Editing a minibinder against a Bacteroidales lipocalin-like protein

The target is a lipocalin-like domain-containing protein from Bacteroidales.

Target sequence: MMKKCLCLIIYTIAFLSCTSKDGDWEPMEWEVDTSAYLKKDHIAVPESGGTYTLFCNNYATFWLSSVFEDGVQIETDSTVGSAAKGMWSSIEIRKNAMIVVISPNDGNLSRCLSVTPTAGDVFSSFIFNQKEKEN

Starting binder sequence: NSEAEFQSLKRRHELLLENLKILIVKIKQSDKEDRKELLAQAERVKKRLQILYNQLVKIHRAGGDYAEQFEVIKERHQKRLAKYKEKLKKFQ

The predicted pose of the binder on its target:
Amino acid sequence: MMKKCLCLIIYTIAFLSCTSKDGDWEPMEWEVDTSAYLKKDHIAVPESGGTYTLFCNNYATFWLSSVFEDGVQIETDSTVGSAAKGMWSSIEIRKNAMIVVISPNDGNLSRCLSVTPTAGDVFSSFIFNQKEKEN
Amino acid sequence: NSEAEFQSLKRRHELLLENLKILIVKIKQSDKEDRKELLAQAERVKKRLQILYNQLVKIHRAGGDYAEQFEVIKERHQKRLAKYKEKLKKFQ
Repeated sequence: MMKKCLCLIIYTIAFLSCTSKDGDWEPMEWEVDTSAYLKKDHIAVPESGGTYTLFCNNYATFWLSSVFEDGVQIETDSTVGSAAKGMWSSIEIRKNAMIVVISPNDGNLSRCLSVTPTAGDVFSSFIFNQKEKEN
Repeated sequence: NSEAEFQSLKRRHELLLENLKILIVKIKQSDKEDRKELLAQAERVKKRLQILYNQLVKIHRAGGDYAEQFEVIKERHQKRLAKYKEKLKKFQ
């Protein structure tokens, strides 16, 4: 009787310690205001462009680790990575929201915006594929 | 294989050092309410950096032609991480 009670107490303490999230990696969890467009980490963008707001539900702050327009790196603002402005896109982070603005594509080639946000020890990847203008 | 693993760990270690640098800037600019969460994020990044470094040490000790690259990683880990830890003490 006493051995079983002691084992339960020890197991409970060990279980609580094992559920401690020291060094735990929770993936960034996202909701999109236009969830019908999001297919995993890819968003299809019409030639007319659009504004896409992505909410991170489990990290209070995050920043831009990298931004690429057709493989060309776009410099993030300042030392904190809260915004980026490219030739045809812009990204701004406000609290838990990442706001991506993509201008109309007046060209005859499709184009791609690649965005990698981070909360420090975790990263996400979003790819916006924009159609070309039809003739 | 050990080459692909080494390069992956090296890249992640570099990214996390940069993220720790960014977290320090964010902490300096934060008010007291936001600072608590940012310090927790920095603590997780520091722990992850140590885990990655230990994995890189293991691959280095197992052999392979990584000596020059490993010395760069080691210096970054010892000097840059120590520098960032000192900066973080100001906000405890």

Every structure and every effect on binding described here is a computer prediction, not a measurement.

1. Would you expect Ile22Tyr + Leu23Met to help this binder engage the target? No, it is predicted to hinder engagement severely. In the binder's first helix, Ile22 rests against target Trp63 and Val80, and Leu23 also meets Trp63. The variant cannot be placed reliably on the target. Tyrosine may be too bulky here, but the two edits cannot be judged separately, and the starting binder remains the working design.

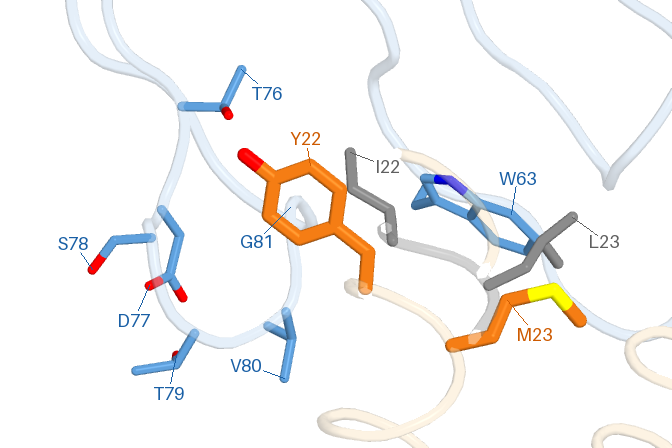
Ile22Tyr + Leu23Met near target Trp63, Thr79 and Val80, with old side chains in gray, new ones in orange and target residues in blue. These views use one predicted model apiece and draw its polar contacts as dashes; the discussion ignores those that don't recur across predictions.

2. Is Leu23Phe + Arg48Lys an upgrade? No, the prediction is a downgrade. Binder Leu23 lies against target Trp63, while Arg48, in the second helix, lies against target Trp25. Phenylalanine adds a rigid ring, and lysine keeps the charge but gives up arginine's flat guanidinium group. With no dependable model of the new complex, neither can be singled out.

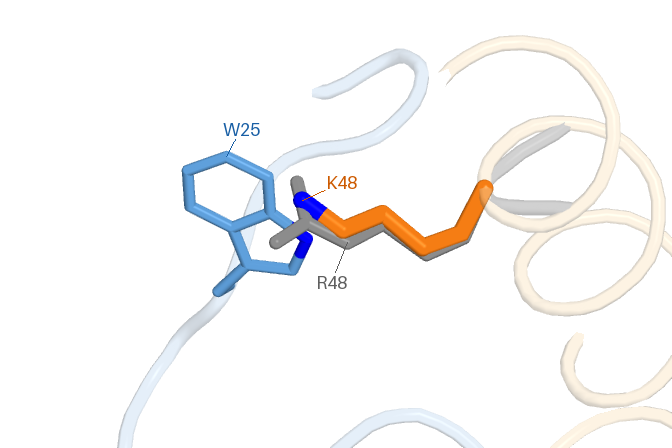
Arg48Lys beside target Trp25, with the variant laid onto the earlier design's pose.

3. Would the Ile22Trp variant be a stronger or a weaker candidate for binding the target? Much weaker, the prediction suggests. The binder's isoleucine fits against target Trp63 and Val80, whereas tryptophan leaves the binding position uncertain. The likely reading is that this spot suits a compact hydrophobic side chain and has no room for a double ring.

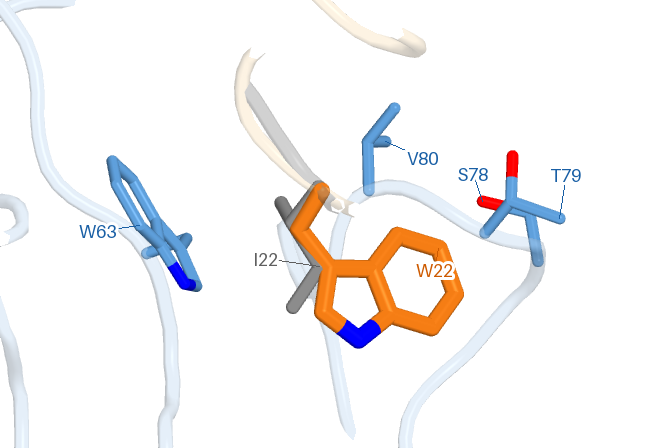
Ile22Trp near target Trp63, Thr79 and Val80, with the variant laid onto the earlier design's pose.

4. Would swapping the working design for the Ile22Lys variant improve our hit against the target? No, it is a large predicted setback. Again no trustworthy arrangement emerges. Lysine is slimmer than tryptophan, so bulk is probably not the only concern: it would bring a charge to the nonpolar surface of target Trp63 and Val80 that isoleucine covers.

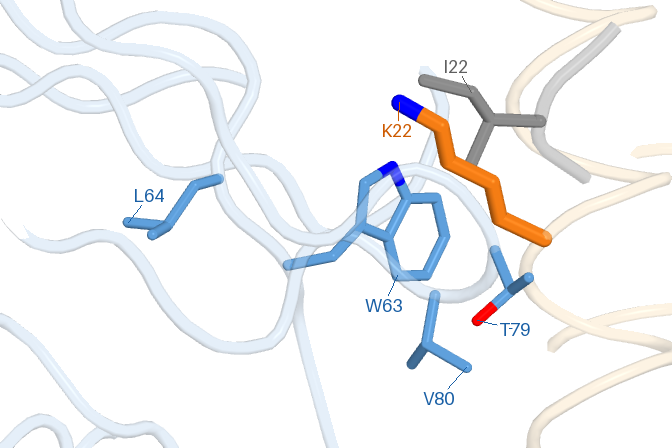
Ile22Lys with target Trp63, Leu64, Thr79 and Val80.

5. Does the binder bind the target better with Glu18Lys + Lys26Leu? Yes, better in the prediction. Binder position 18 makes no lasting target contact with either side chain. At position 26, leucine meets target Trp63 and Val80 as lysine did, plausibly a better match for their nonpolar surfaces, although this round alone cannot assign the credit. The gain comes despite binder Asn19 losing a hydrogen bond to target Thr118. Both edits enter the working design.

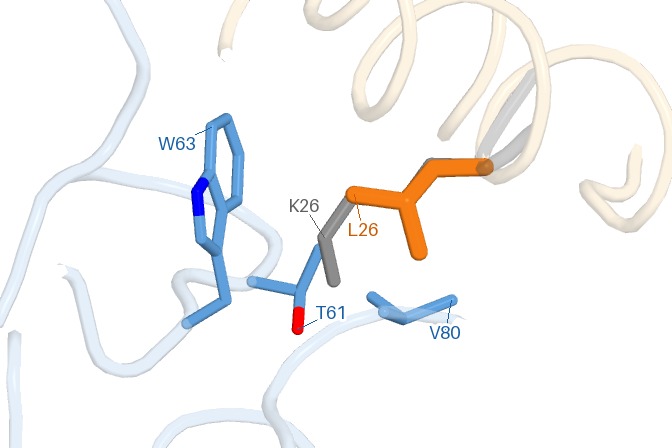
Lys26Leu with target Thr61, Trp63 and Val80, the old binder laid onto the new pose.

6. Does binding survive Asn19Trp + Arg44Tyr intact? No, it is predicted to weaken sharply. Binder Asn19 hydrogen-bonds to target Trp63 and the backbone of Gly120. Tryptophan spreads across more of the target but makes neither bond. In the second helix, Tyr44 keeps arginine's contact with target Trp25 but loses its salt bridge to Asp121. The binder shifts, and although its Arg12 now pairs with target Asp121, its Leu23 and Leu26 come away from Trp63. The new contacts seem a poor trade for the old.

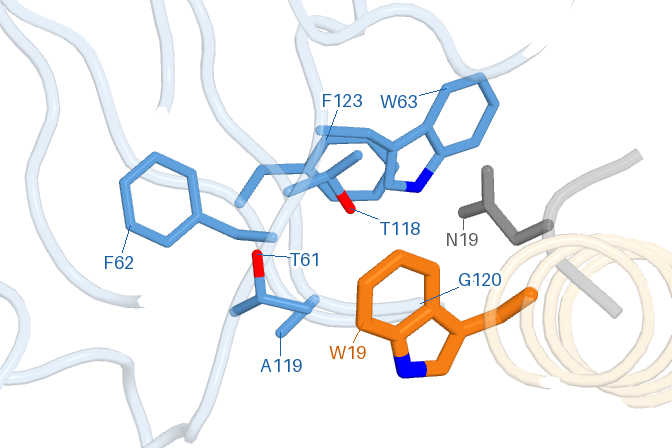
Asn19Trp among target Thr61, Phe62, Trp63, Ala119 and Gly120.

7. Would you expect Leu26Lys to help this binder engage the target? No, it should hinder engagement, going by the prediction. The restored lysine still reaches target Trp63 and Val80 and even hydrogen-bonds to Thr61. But the binder moves, losing a hydrogen bond from its Glu37 to the backbone of target Ala60 and a salt bridge from its Arg48 to target Asp22. Since Lys18 stays in place, this round isolates position 26 and shows that leucine is preferred, probably for its hydrophobic fit.

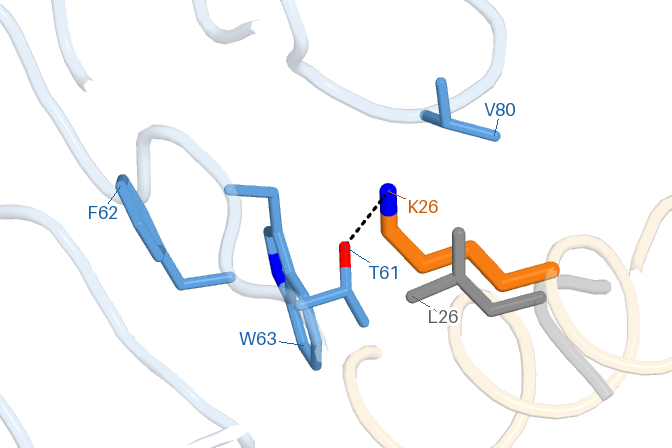
Leu26Lys with target Thr61, Phe62, Trp63 and Val80.

8. Is Leu23Glu + Arg48Met an upgrade? No, it is a computed downgrade. Binder Glu23 stays against target Trp63, but puts an acid where a hydrophobic group was. Met48 gives up arginine's salt bridge and backbone hydrogen bond with target Asp22, and only grazes target Thr19 and Trp25. Binder Leu15 also loses touch with target Phe123. Either edit could account for the decline.

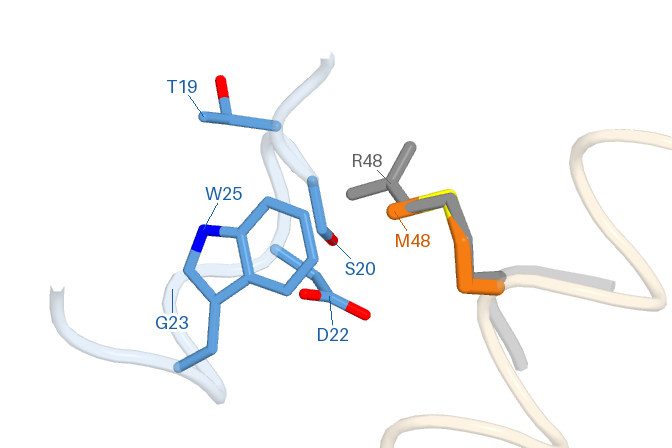
Arg48Met near target Thr19, Asp22 and Trp25.

9. Would the Leu16Tyr + Glu37Trp variant be a stronger or a weaker candidate for binding the target? Weaker, as modelled. In the first helix, Tyr16 keeps leucine's contact with target Phe123 and adds Gly120 and Asp121. In the second, Trp37 lies along target Asn58, Tyr59 and Ala60, but lacks glutamate's hydrogen bond to the Ala60 backbone. Binder Arg48 also loses its salt bridge to target Asp22. Covering more surface with rings does not appear to be enough.

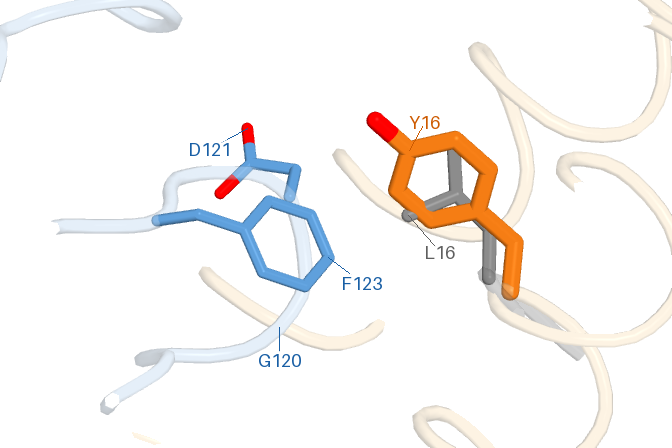
Leu16Tyr with target Gly120, Asp121 and Phe123.

10. Would swapping the working design for the Leu15Ile + Asp31Asn variant improve our hit against the target? Yes, it is a predicted improvement. Binder Ile15 sits against target Phe123 just as leucine did, and position 31, in a binder loop, has no regular target contact before or after. The contacts do not explain the gain. The salt bridge from binder Arg48 to target Asp22 actually disappears, so that pairing seems dispensable. Both edits are carried forward.

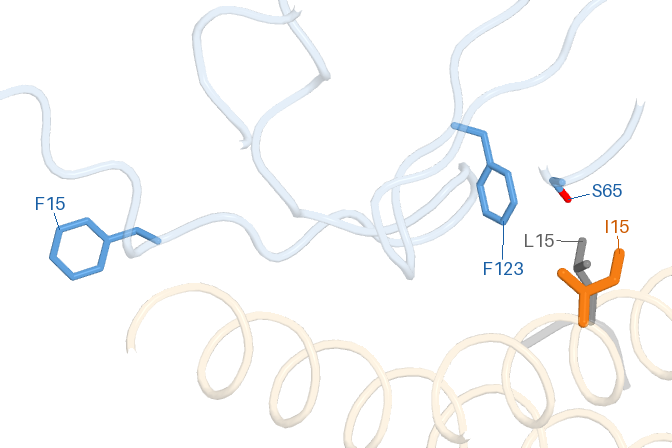
Leu15Ile with target Phe15, Ser65 and Phe123.

11. Does the binder bind the target better with Leu16Lys + Gln41His? No, it is expected to bind worse. Binder Lys16 still touches target Phe123 and adds salt bridges to Asp22 and Asp121. In the second helix, Gln41 lay against target Tyr59 and Ala119, whereas histidine meets Tyr59 and Trp25. Nearby, binder Glu37 loses its hold on target Tyr59 and the Ala60 backbone. That loss may outweigh the new charge pairs, though the two edits remain entangled.

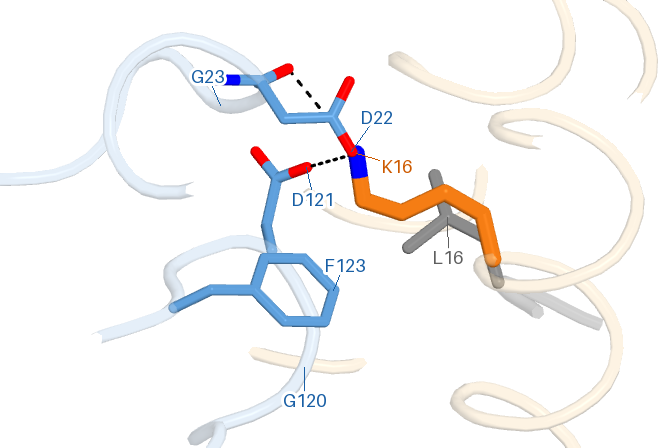
Leu16Lys with target Asp22, Asp121 and Phe123.

12. Does binding survive Val45Phe intact? No, predicted binding weakens greatly. Val45, in the binder's second helix, nestles against target Gly120 and Asp121, and with phenylalanine there is no convincing docked structure. Glycine has no side chain, so the helix probably comes close to the target's backbone here, leaving space for valine but not for a ring.

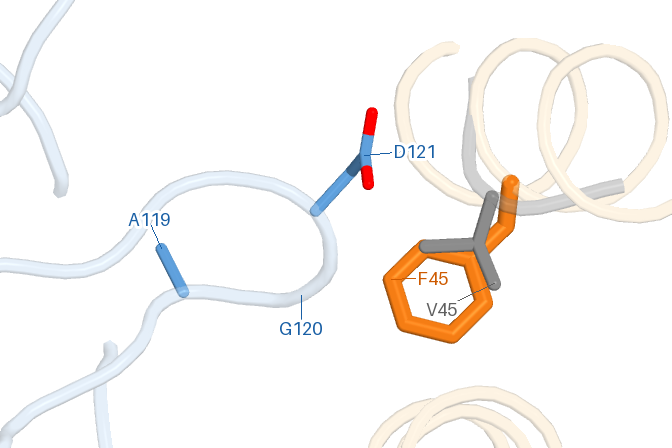
Val45Phe near target Ala119, Gly120 and Asp121, with the variant laid onto the earlier design's pose.

13. Would you expect Leu9Ala to help this binder engage the target? Yes, the prediction says it should help. Neither side chain at this position, early in the first helix, keeps contact with the target. However, binder Arg12, one turn along, now leans on target Phe15. The benefit is presumably indirect, perhaps from a small adjustment of the helix, a structure that alanine favors. Ala9 joins the working design.

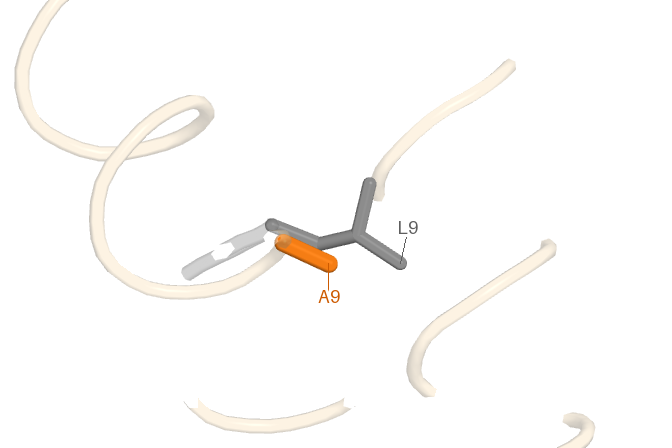
Leu9Ala, with no target residue close enough to be drawn.

14. Is Asn19Asp an upgrade? No, it is a steep predicted downgrade. The shape hardly changes, yet the variant has no reliable placement. Aspartate lacks the hydrogen-bond donor of the binder's asparagine, which bonds to target Trp63 and the Gly120 backbone, and would bring a negative charge into that close fit. Together with round 6, this suggests that the neutral amide itself matters.

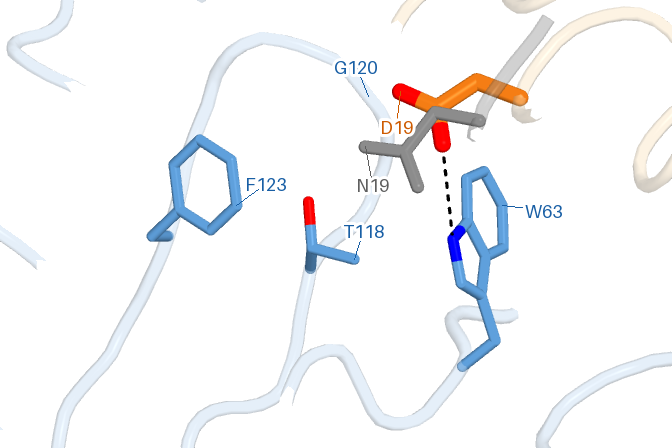
Asn19Asp with target Trp63, Thr118, Gly120 and Phe123.

15. Would the Leu26Ala variant be a stronger or a weaker candidate for binding the target? Far weaker, by prediction. Binder Leu26 covers target Thr61, Trp63 and Val80, and alanine keeps none of these contacts. Binder Arg12 also leaves target Phe15. Read alongside round 7, this implies that the position needs both reach and nonpolar character.

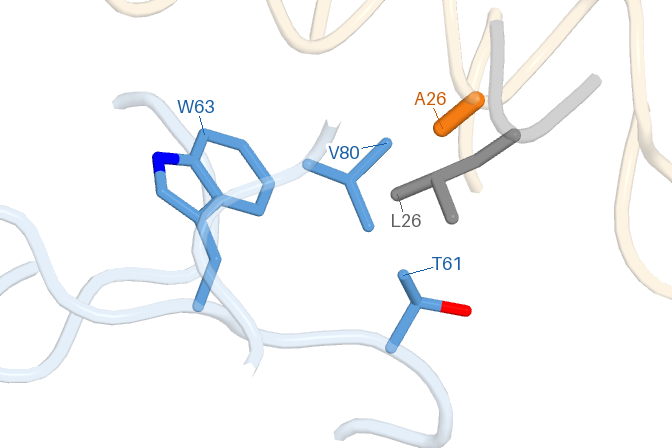
Leu26Ala with target Thr61, Trp63 and Val80.

16. Would swapping the working design for the Gln41Phe variant improve our hit against the target? No, the modelled setback is large. In the working design, Gln41 touches target Ala119 and hydrogen-bonds to the backbone of Gly120 and Asp121. Phenylalanine cannot make those bonds and settles against target Tyr59 instead, while binder Glu37 loses Tyr59 and the Ala60 backbone. The same loss accompanied histidine in round 11, so a ring here may crowd out its neighbor.

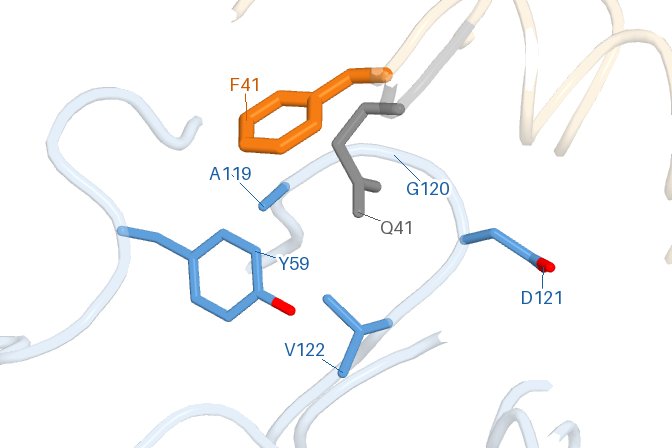
Gln41Phe with target Tyr59, Ala119, Gly120 and Asp121.

17. Does the binder bind the target better with Ile22Thr + Val25Ala? No, predicted binding is worse. Binder Thr22 keeps isoleucine's branching and its contacts with target Trp63 and Val80, but is smaller and more polar. Ala25 only brushes target Val80, which valine pressed against, and binder Asn19 loses its hydrogen bond to target Trp63. Together, the edits probably thin out the hydrophobic face of the first helix.

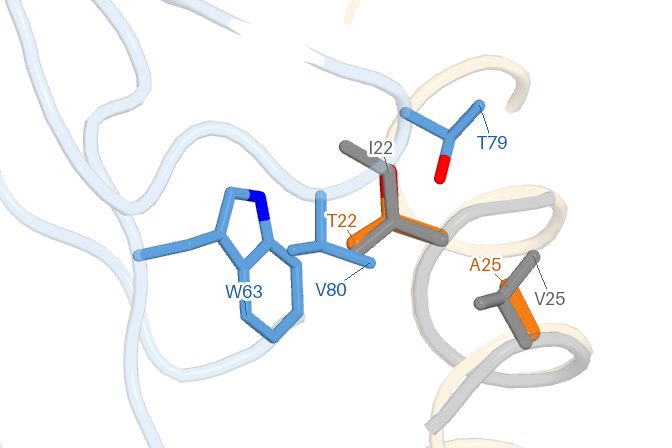
Ile22Thr + Val25Ala with target Trp63, Thr79 and Val80.

18. Does binding survive Arg48Tyr intact? No, it is computed to weaken drastically. Binder Arg48 now forms a salt bridge with target Asp121, and both touches target Thr19 and hydrogen-bonds to its backbone. Tyrosine loses all of this and merely skims target Cys18, while binder Gln41 drops its bond to the Asp121 backbone. Arginine's long reach and charged, hydrogen-bonding tip appear hard to replace.

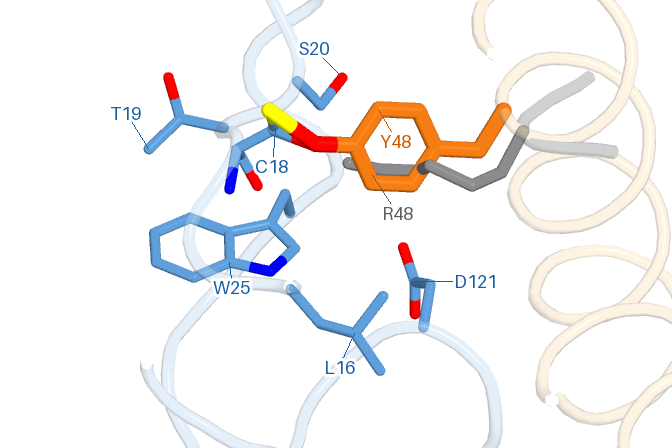
Arg48Tyr near target Cys18, Thr19, Trp25 and Asp121.

19. Would you expect Glu37Gln to help this binder engage the target? No, predicted engagement seems unaffected. Like glutamate, the binder's glutamine lies against target Tyr59 and hydrogen-bonds to the Ala60 backbone, and it adds a bond to the Asn58 backbone. Elsewhere gains and losses appear to cancel: binder Arg44 bonds to target Tyr59, for instance, while binder Leu38 leaves Thr61. The negative charge looks unnecessary, but the working design keeps Glu37.

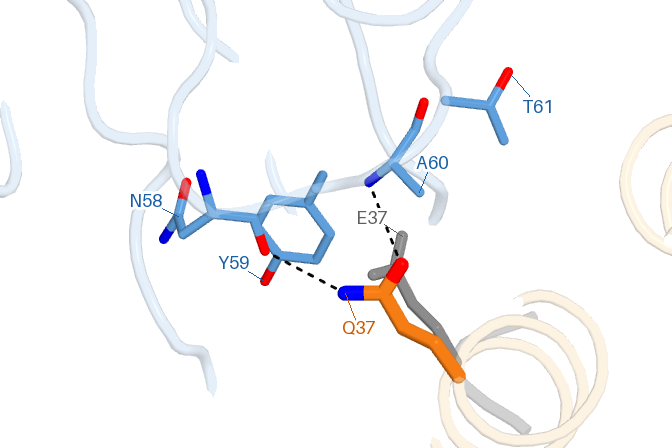
Glu37Gln with target Asn58, Tyr59, Ala60 and Thr61.

The best design overall is the one from round 13, carrying Leu9Ala + Leu15Ile + Glu18Lys + Lys26Leu + Asp31Asn. It is predicted to bind far better than the starting binder, with a confidently modelled interface.

Final binder sequence: NSEAEFQSAKRRHEILLKNLKILIVLIKQSNKEDRKELLAQAERVKKRLQILYNQLVKIHRAGGDYAEQFEVIKERHQKRLAKYKEKLKKFQ

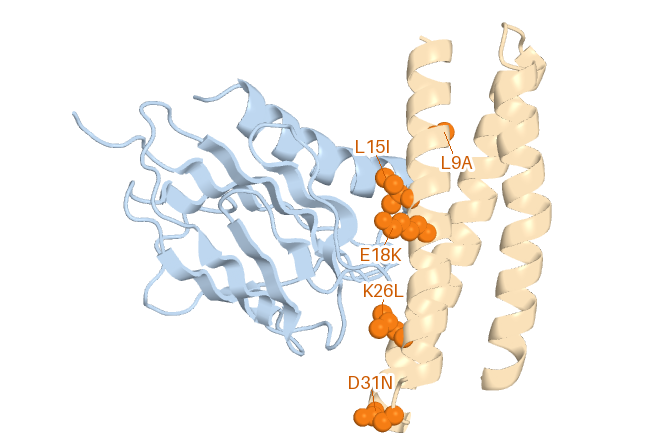
The whole final complex, with the target in pale blue, the binder in pale orange and side chains that differ from the start as orange spheres.

What does this target want from a binder? The predictions favor a helix that covers target Trp63 and Val80 with aliphatic side chains: isoleucine at binder position 22 and leucine at 26, supported by Leu23 and Val25. Beside them, binder Asn19 supplies a neutral amide for target Trp63 and the Gly120 backbone, while binder Ile15 and Leu16 rest on target Phe123. Alanine is preferred over leucine at binder position 9, away from the interface.

On the binder's second helix, the predictions favor glutamine at 41 for the backbone of target Gly120 and Asp121, a small valine at 45 against the same loop, and arginine at 48 for target Asp121 and Thr19. Binder position 37 accepts glutamate or glutamine, either of which bonds to the target's Ala60 backbone.

They argue against aromatic rings at binder positions 22, 41, 45 and 48, lysine at 22 or 26, aspartate at 19, and trimming 26 to alanine. Every variant that introduced an aromatic side chain was predicted to bind worse, and extra salt bridges were no guarantee of a gain.